Design review: a two-helix minibinder against a Paenibacillus YopX family protein

The target is a YopX family protein from Paenibacillus, and the sequence used may be only one domain of it. Everything below, structures and binding changes alike, was predicted by computation; none of it was confirmed by measurement.

Target sequence: MSRPIKFRGQPIDGSGWVYGYYVYTFEIGYYSQGHTDVPPRLHYIFGDSGDYCEVKAETVGQYTGLNDRNGKEIYDRHKVKFKRFTNEYIGVVHFEKGCFVVKWESVVGSYNEKASHSVYLKDCENIEIIGDEFHFLKGEDNNA

Starting design, 65 residues: GLTLEEKYEKYKKIAKEQGKPRPFIFEKDIPLETAKAIYEIYKKKYGEDDFRTQNLLDVIKELEQ

The predicted pose of the binder on its target:
Amino acid sequence: MSRPIKFRGQPIDGSGWVYGYYVYTFEIGYYSQGHTDVPPRLHYIFGDSGDYCEVKAETVGQYTGLNDRNGKEIYDRHKVKFKRFTNEYIGVVHFEKGCFVVKWESVVGSYNEKASHSVYLKDCENIEIIGDEFHFLKGEDNNA
Amino acid sequence: GLTLEEKYEKYKKIAKEQGKPRPFIFEKDIPLETAKAIYEIYKKKYGEDDFRTQNLLDVIKELEQ
């Protein structure tokens, strides 16, 4: 059973999110100026109303096919709060090896060692979307 | 078939003659399923005969060849 083809992205000239169908294609209007070379491709989201918006490439994320406990659609790179057994966790949605997973790090032991975790998104309970995480949001002061 | 420039000029001219906004022009470089989805949206919003809807229909036909 395939998931619906849906995407989101942030408008290039604003904040927030637009949702719909992702189209990566030629810049509109390029040829009206007499150009004969290959135009640049841009990233667009086409909404259900027929409106469209150019979006920042790095923010484009696919719908996972799963919704959170409030009925909101979970997208790639959403930050989510969820339960496993008796504990609550916070992680970021990623697409890896054909599956959506939630990834997070914890600090273990007295030496502040980091442990990386990954679980299938479909196995997370009581999921709540609490934000977003994108590489550009981390990159300004991020260390490897 | 038409080059990208010829296709753009075709639909730009139609939009101007009909007093409508400059359209987004779709190419056969999008997934078939995406083209079909946008076609249904445009058909509902603009009607089957609208040049924007017809652009999607042409793309679908090219992708199905």

The starting design was two helices joined by a short strand and a loop. In the model, the strand and loop lay against the target's strands. There the binder's Phe24 reached the target's Thr25, Ile28, Tyr44, Phe46 and Tyr52, while the binder's Phe26 met Val23 and Phe46. Binder Asp29 paired with target Arg41, opposite in charge. On the first helix, Leu4, Glu5 and Tyr8 leaned on target residues around Phe26, Gly29 and Tyr31. On the second, Glu33, Ala37, Ile38 and Ile41 faced Ile5, Tyr21, Phe46 and Asp48, and Lys45 reached Ser49 near the helix's far end. Each round below tested one or two replacements on the working design, meaning the best version so far.

1. Round 1 made the replacement Lys45Ala on the second helix, and it is predicted to strengthen binding. The lysine side chain had hydrogen-bonded to the backbone of target Ser49; the small alanine merely rested against that residue. Elsewhere, binder Asp29 gained a backbone hydrogen bond to target Arg41, and binder Thr34 came up against Val23. The loss of a polar contact does not explain a gain, and the small shifts elsewhere are only a possible reason. Ala45 was carried forward.

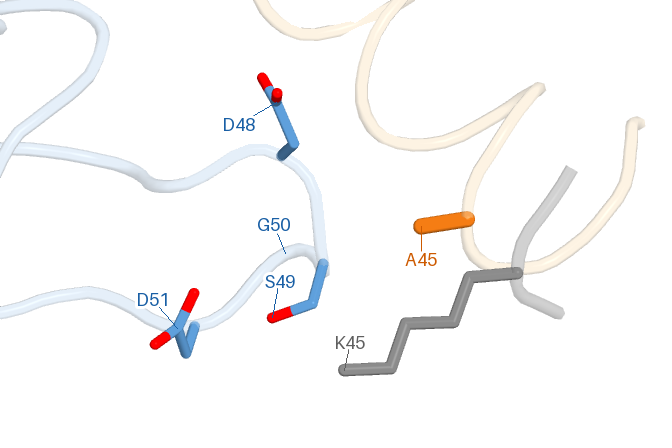
Lys45Ala beside target residues Ser49, Gly50 and Asp51, with the old side chain in gray, the new one in orange and the target's residues in blue. In every panel, a dashed line is a polar contact in that particular model; a bond that most other predictions lack is treated as absent in the text.

2. Round 2 combined Lys12Glu, on the first helix, with Pro23Met, on the strand. Together they are predicted to be very harmful. Lys12 had no lasting contact with the target, and Pro23 only grazed target Glu27. The changed binder gave no bound model that could be trusted, so there are no new contacts to read. Lys12Glu reverses a charge, but the pair cannot show which replacement did the damage. The working design was kept.

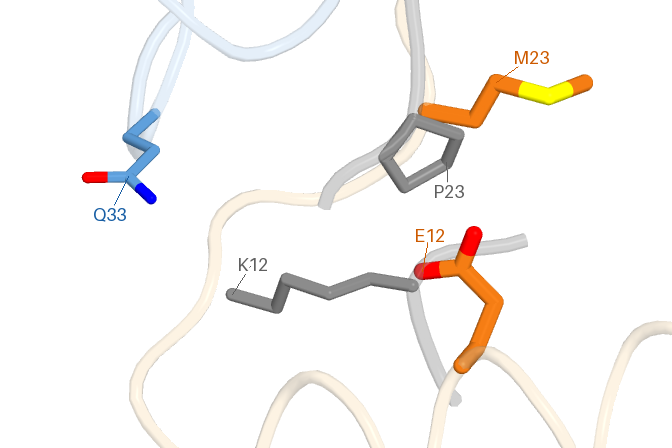
Lys12Glu and Pro23Met, with the variant laid onto the earlier design's pose, near target residue Gln33.

3. Round 3 joined Pro23Met to Phe24Leu, its neighbor on the strand, and the modelled interaction got stronger. Met23 paired backbone to backbone with target Ile28, lay against that residue, and made a second backbone hydrogen bond to Tyr52. Leu24 kept all the neighbors Phe24 had in the working design: Thr25, Glu27, Tyr44, Phe46 and Tyr52. The binder shifted, bringing Tyr8 to target Val38 and Pro39 but costing Asp29 its hydrogen bonds to Thr25 and Arg41. The new contacts at Met23 probably contributed, though the two replacements were not separated. Both were carried forward.

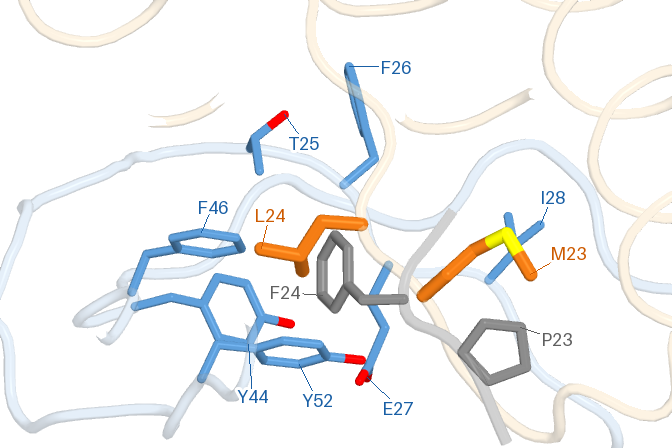
Pro23Met and Phe24Leu among target residues Thr25, Phe26, Glu27, Ile28, Tyr44, Phe46 and Tyr52.

4. Round 4 tried Arg22Phe plus Met23Pro, and predicted binding is far weaker. In the working design, binder Arg22 formed a salt bridge with target Glu27, while Met23 held Ile28 and Tyr52 through its backbone. No dependable bound model came back for the variant. Phenylalanine has no charge to offer Glu27, which may be part of the reason, but the proline changed at the same time. Arg22 and Met23 stayed.

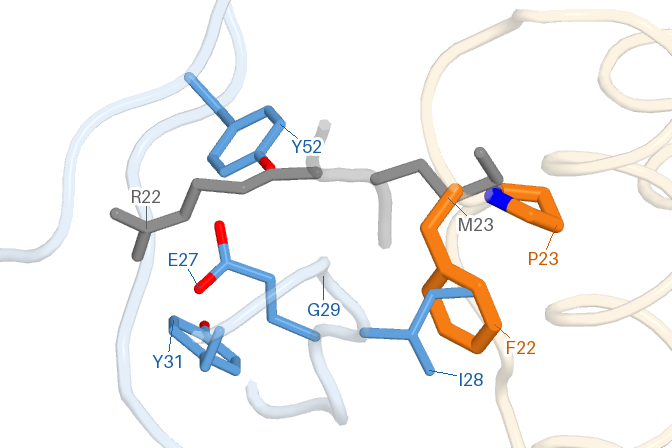
Arg22Phe and Met23Pro, with the variant laid onto the earlier design's pose, near target residues Glu27, Ile28, Gly29, Tyr31 and Tyr52.

5. In round 5 the replacement was Ile38Leu, on the second helix, and it is expected to hurt. Ile38 had nestled against target Phe46. Leu38 kept that contact and added Tyr21, yet Met23 lost its backbone hydrogen bond to Tyr52, Phe26 let go of Thr25, and Ile41 let go of Phe46. The two side chains are equal in size and both greasy, so the difference in shape may have disturbed the packing around them. Ile38 was retained.

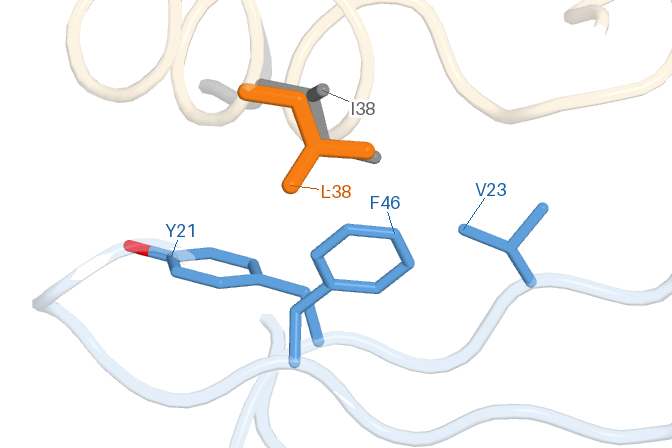
Ile38Leu near target residues Tyr21, Val23 and Phe46.

6. Round 6 put Phe26Val into the loop, a change predicted to weaken binding severely. The binder's Phe26 had packed against target Val23, Thr25 and Phe46. Val26 held on to none of them, and Leu24 also lost Phe46. Valine is smaller and not aromatic, so it was probably too short to fill the space. As a single replacement, this ties the loss directly to position 26. The working design did not change.

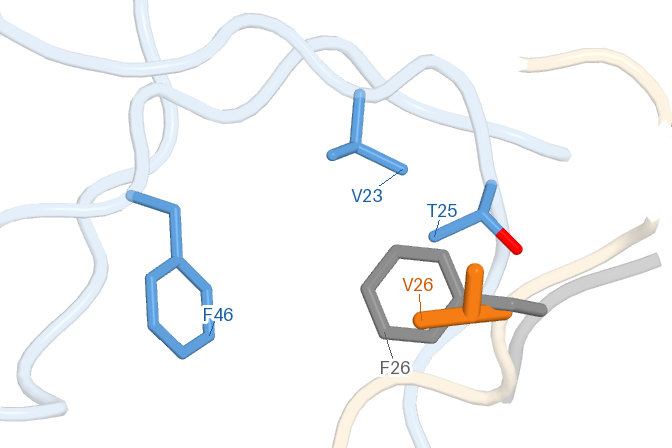
Phe26Val near target residues Val23, Thr25 and Phe46.

7. Round 7 paired Leu4Lys on the first helix with Thr34Gln on the second. The pair is predicted to be harmful. Leu4 had packed against target Phe26 and Val38, whereas Lys4 found no stable partner. Gln34 traded Thr34's contact with Tyr21 for a side-chain hydrogen bond to the backbone of Tyr22. A charged lysine suits a greasy spot poorly, which may explain the loss, although the glutamine's share is unknown. Neither was adopted.

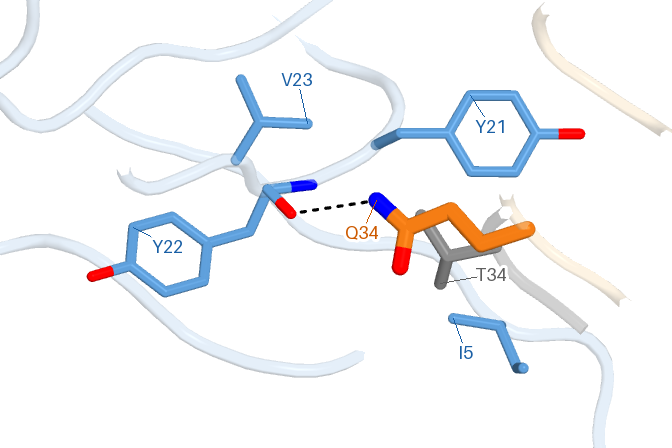
Thr34Gln near target residues Ile5, Tyr21, Tyr22 and Val23.

8. Round 8 changed two strand neighbors, Arg22Lys and Leu24Thr, and the modelled interaction gets much weaker. Lys22 had no steady contact, so the salt bridge to target Glu27 was gone even though the positive charge remained. Thr24 touched only Tyr52, where Leu24 had met five residues. The binder also settled in a different pose. Threonine is smaller and more polar than leucine, a likely handicap here, but the two effects cannot be divided. Arg22 and Leu24 remained.

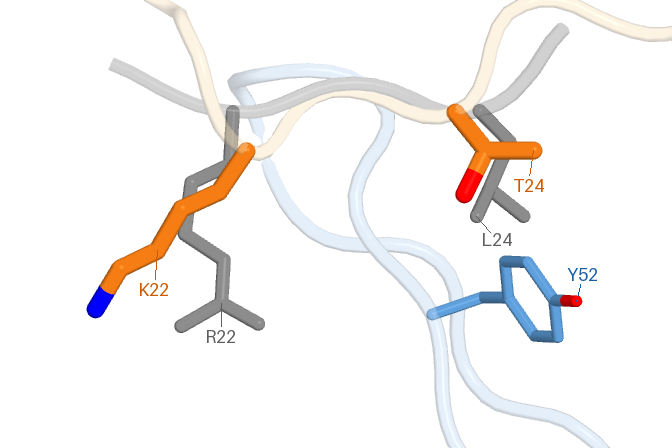
Arg22Lys and Leu24Thr, with the old binder laid onto the new pose, near target residue Tyr52.

9. Round 9 tested Leu24Lys together with Ala45Gln; predicted binding is far weaker. Leu24's five-residue contact vanished, and Lys24 did no more than brush target Gly50 and Asp51. Gln45 came against Tyr21, while Ala45 had lightly touched Ser49. The whole pose changed. Putting a charge where a greasy side chain had been buried among aromatic residues is a plausible cause, with the glutamine's part unresolved. Both replacements were dropped.

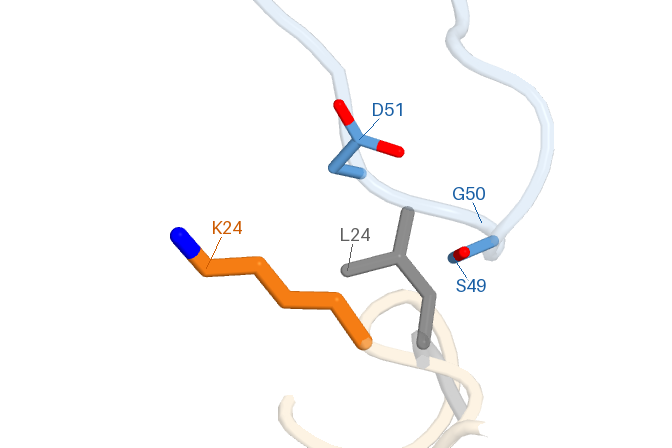
Leu24Lys, with the old binder laid onto the new pose, near target residues Ser49, Gly50 and Asp51.

10. Round 10 brought in Arg22Leu with Met23Pro, and the result is expected to hurt badly. Neither new residue kept a lasting contact, so the salt bridge to target Glu27 and the backbone bonds to Ile28 and Tyr52 all disappeared. The binder shifted, and Leu4 and Tyr8 on the first helix lost their hold on Val38. Leucine cannot replace arginine's charge, a probable factor, but the proline came with it. The working design stood.

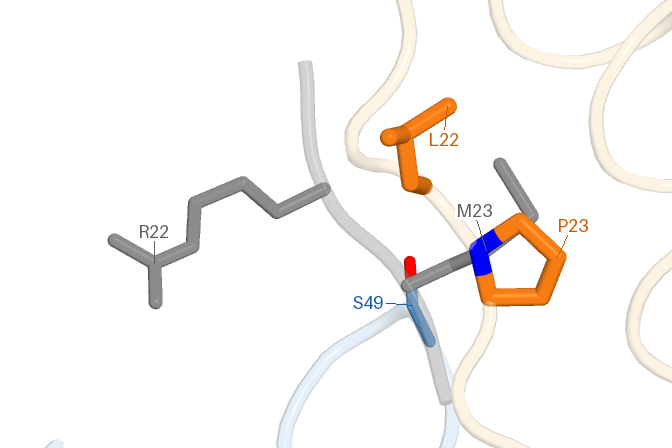
Arg22Leu and Met23Pro, with the old binder laid onto the new pose, near target residue Ser49.

11. Round 11 combined Phe26Ile and Asp29Glu, both in the loop, and is predicted to weaken binding. Ile26 only skimmed target Val23, losing Thr25 and Phe46. Glu29 kept its negative charge but lost the salt bridge with Arg41, which the binder's Glu27 took up instead. Met23's backbone bond to Tyr52 also went. Isoleucine lacks the aromatic ring of phenylalanine, which probably mattered, though the longer acid at 29 may have added to the harm. Phe26 and Asp29 were kept.

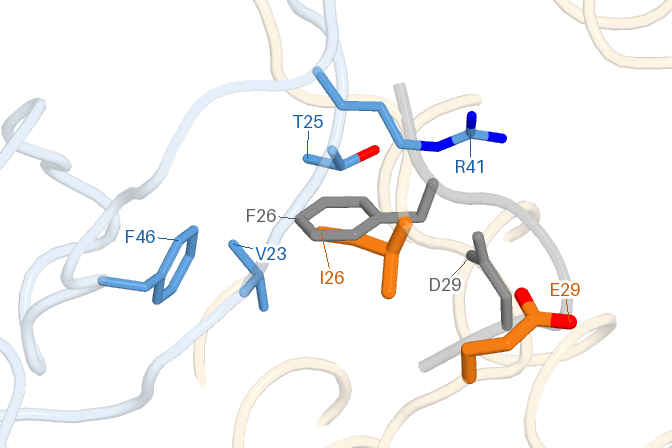
Phe26Ile and Asp29Glu near target residues Val23, Thr25, Arg41 and Phe46.

12. Round 12 made Lys12Thr and Arg22Asn, a combination predicted to be very harmful. Lys12 had only grazed target Ile28, His35 and Thr36, while Arg22 held Glu27 by a salt bridge. The variant yielded no trustworthy bound model. Asparagine carries no charge to match Glu27, so the change at 22 is a reasonable suspect, but Lys12Thr cannot be cleared. The working design carried on unaltered.

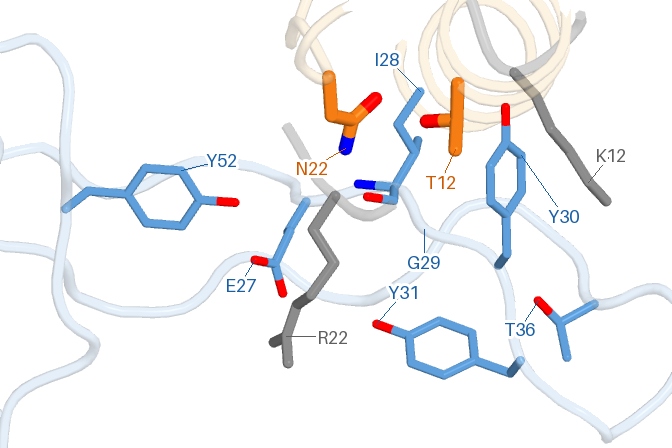
Lys12Thr and Arg22Asn, with the variant laid onto the earlier design's pose, near target residues Glu27, Ile28, Gly29, Tyr30, Tyr31, Thr36 and Tyr52.

13. In round 13, Met23Pro was joined by Ile25Val, and predicted binding is much weaker. Pro23 kept its backbone pairing and packing with target Ile28 but lost the bond to Tyr52. Val25 preserved every contact of Ile25, including backbone bonds to Thr25 and Phe26, and even packed on Phe26. On the first helix, Leu4 lost Phe26 and Val38, and Tyr8 lost Val38. The contacts lean toward the proline as the problem, without proving it. Met23 and Ile25 stayed.

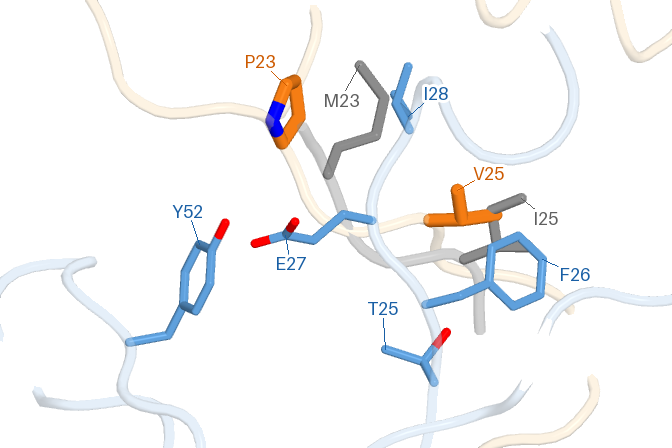
Met23Pro and Ile25Val near target residues Thr25, Phe26, Glu27, Ile28 and Tyr52.

14. Round 14 tested Arg22Ile alone, and it is predicted to be very harmful. The arginine had packed against target Glu27 and formed a salt bridge with it. With isoleucine, no reliable bound model emerged. An uncharged side chain cannot make that salt bridge, which is the likeliest reason, and here no second replacement clouds the result. Arg22 was retained.

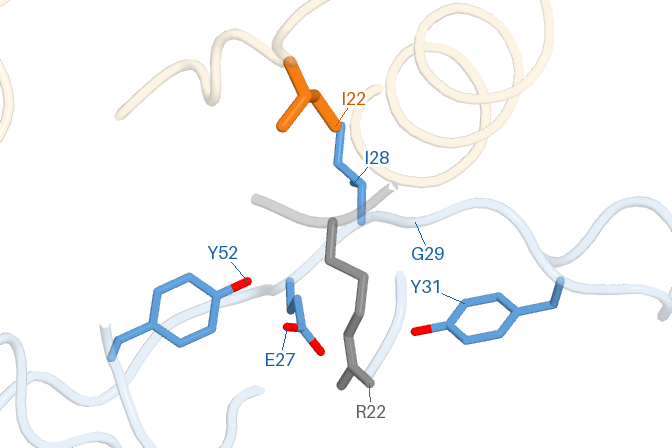
Arg22Ile, with the variant laid onto the earlier design's pose, near target residues Glu27, Ile28, Gly29, Tyr31 and Tyr52.

15. Round 15 coupled Glu27Val in the loop with Ala45Lys on the second helix, and the pair is predicted to be helpful. Binder Glu27 had lightly touched target Phe26 and Arg41; Val27 still brushed Arg41. Lys45 regained the side-chain hydrogen bond to Ser49's backbone and added a salt bridge with Asp51, while Leu24 gave up Phe46. The match of opposite charges at Asp51 may have helped, but Glu27Val could equally deserve the credit. Both entered the working design.

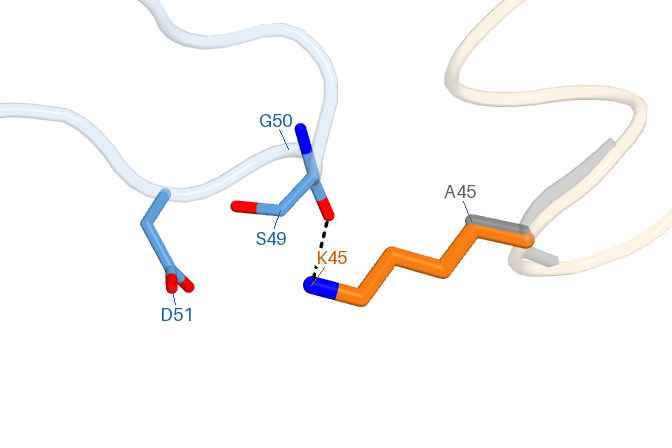
Ala45Lys near target residues Ser49, Gly50 and Asp51.

16. Round 16 replaced Glu33 at the start of the second helix, Glu33Met, and predicted binding is far weaker. Met33 packed against target Ile5 just as Glu33 had. Away from the site, Tyr8 lost Asp37 and Arg22 lost its packing on Glu27. The replacement removed a negative charge, but the contacts do not explain so large a drop. Glu33 was kept.

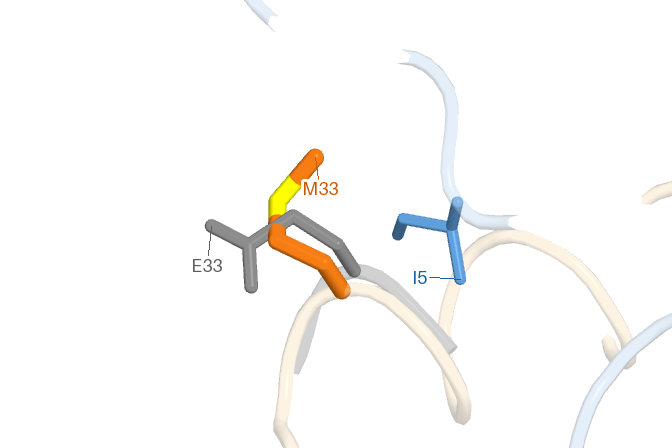
Glu33Met near target residue Ile5.

The best design overall was therefore the one from round 15. It differs from the start by Pro23Met, Phe24Leu and Glu27Val, with Lys45 back in place, and its predicted binding is far stronger than the starting design's.

Final design: GLTLEEKYEKYKKIAKEQGKPRMLIFVKDIPLETAKAIYEIYKKKYGEDDFRTQNLLDVIKELEQ

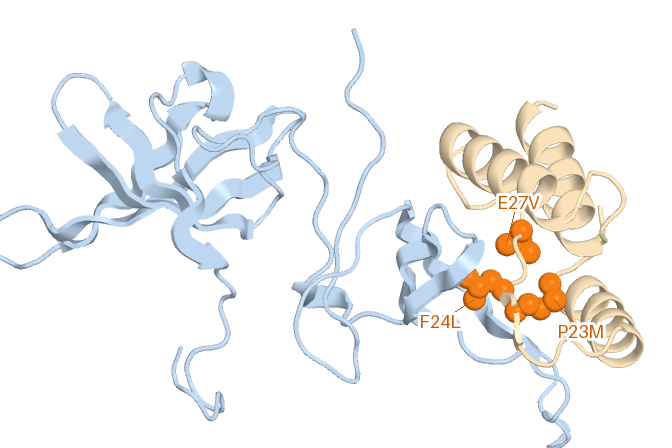
The whole final complex, with the target in pale blue, the binder in pale orange and the side chains that differ from the start as orange spheres.

What this target wants from a binder, as far as the predictions go, is a strand and loop that fit its own strands closely. At position 22 they favor arginine, facing target Glu27: isoleucine alone was very harmful, and phenylalanine, leucine, asparagine and even lysine fared no better in pairs. At 23 they favor methionine over proline, although every test there included a second replacement, and Met23 did not rescue the pair with Lys12Glu. Position 24 calls for a greasy side chain among Thr25, Glu27, Tyr44 and Tyr52; leucine served well, while threonine and lysine appeared only in damaging pairs. Position 26 needs the full aromatic bulk of phenylalanine against Val23, Thr25 and Phe46.

On the helices, the predictions favor isoleucine at 38 and glutamate at 33, the latter for reasons the contacts leave open. Leucine at 4 and aspartate at 29 look worth keeping, but their replacements were tested only in company. Position 45 depends on its surroundings: alanine was better early, and lysine was better later alongside Val27. The things to avoid are uncharged residues at 22, a smaller side chain at 26, and, more tentatively, proline at 23 and polar or charged residues at 24.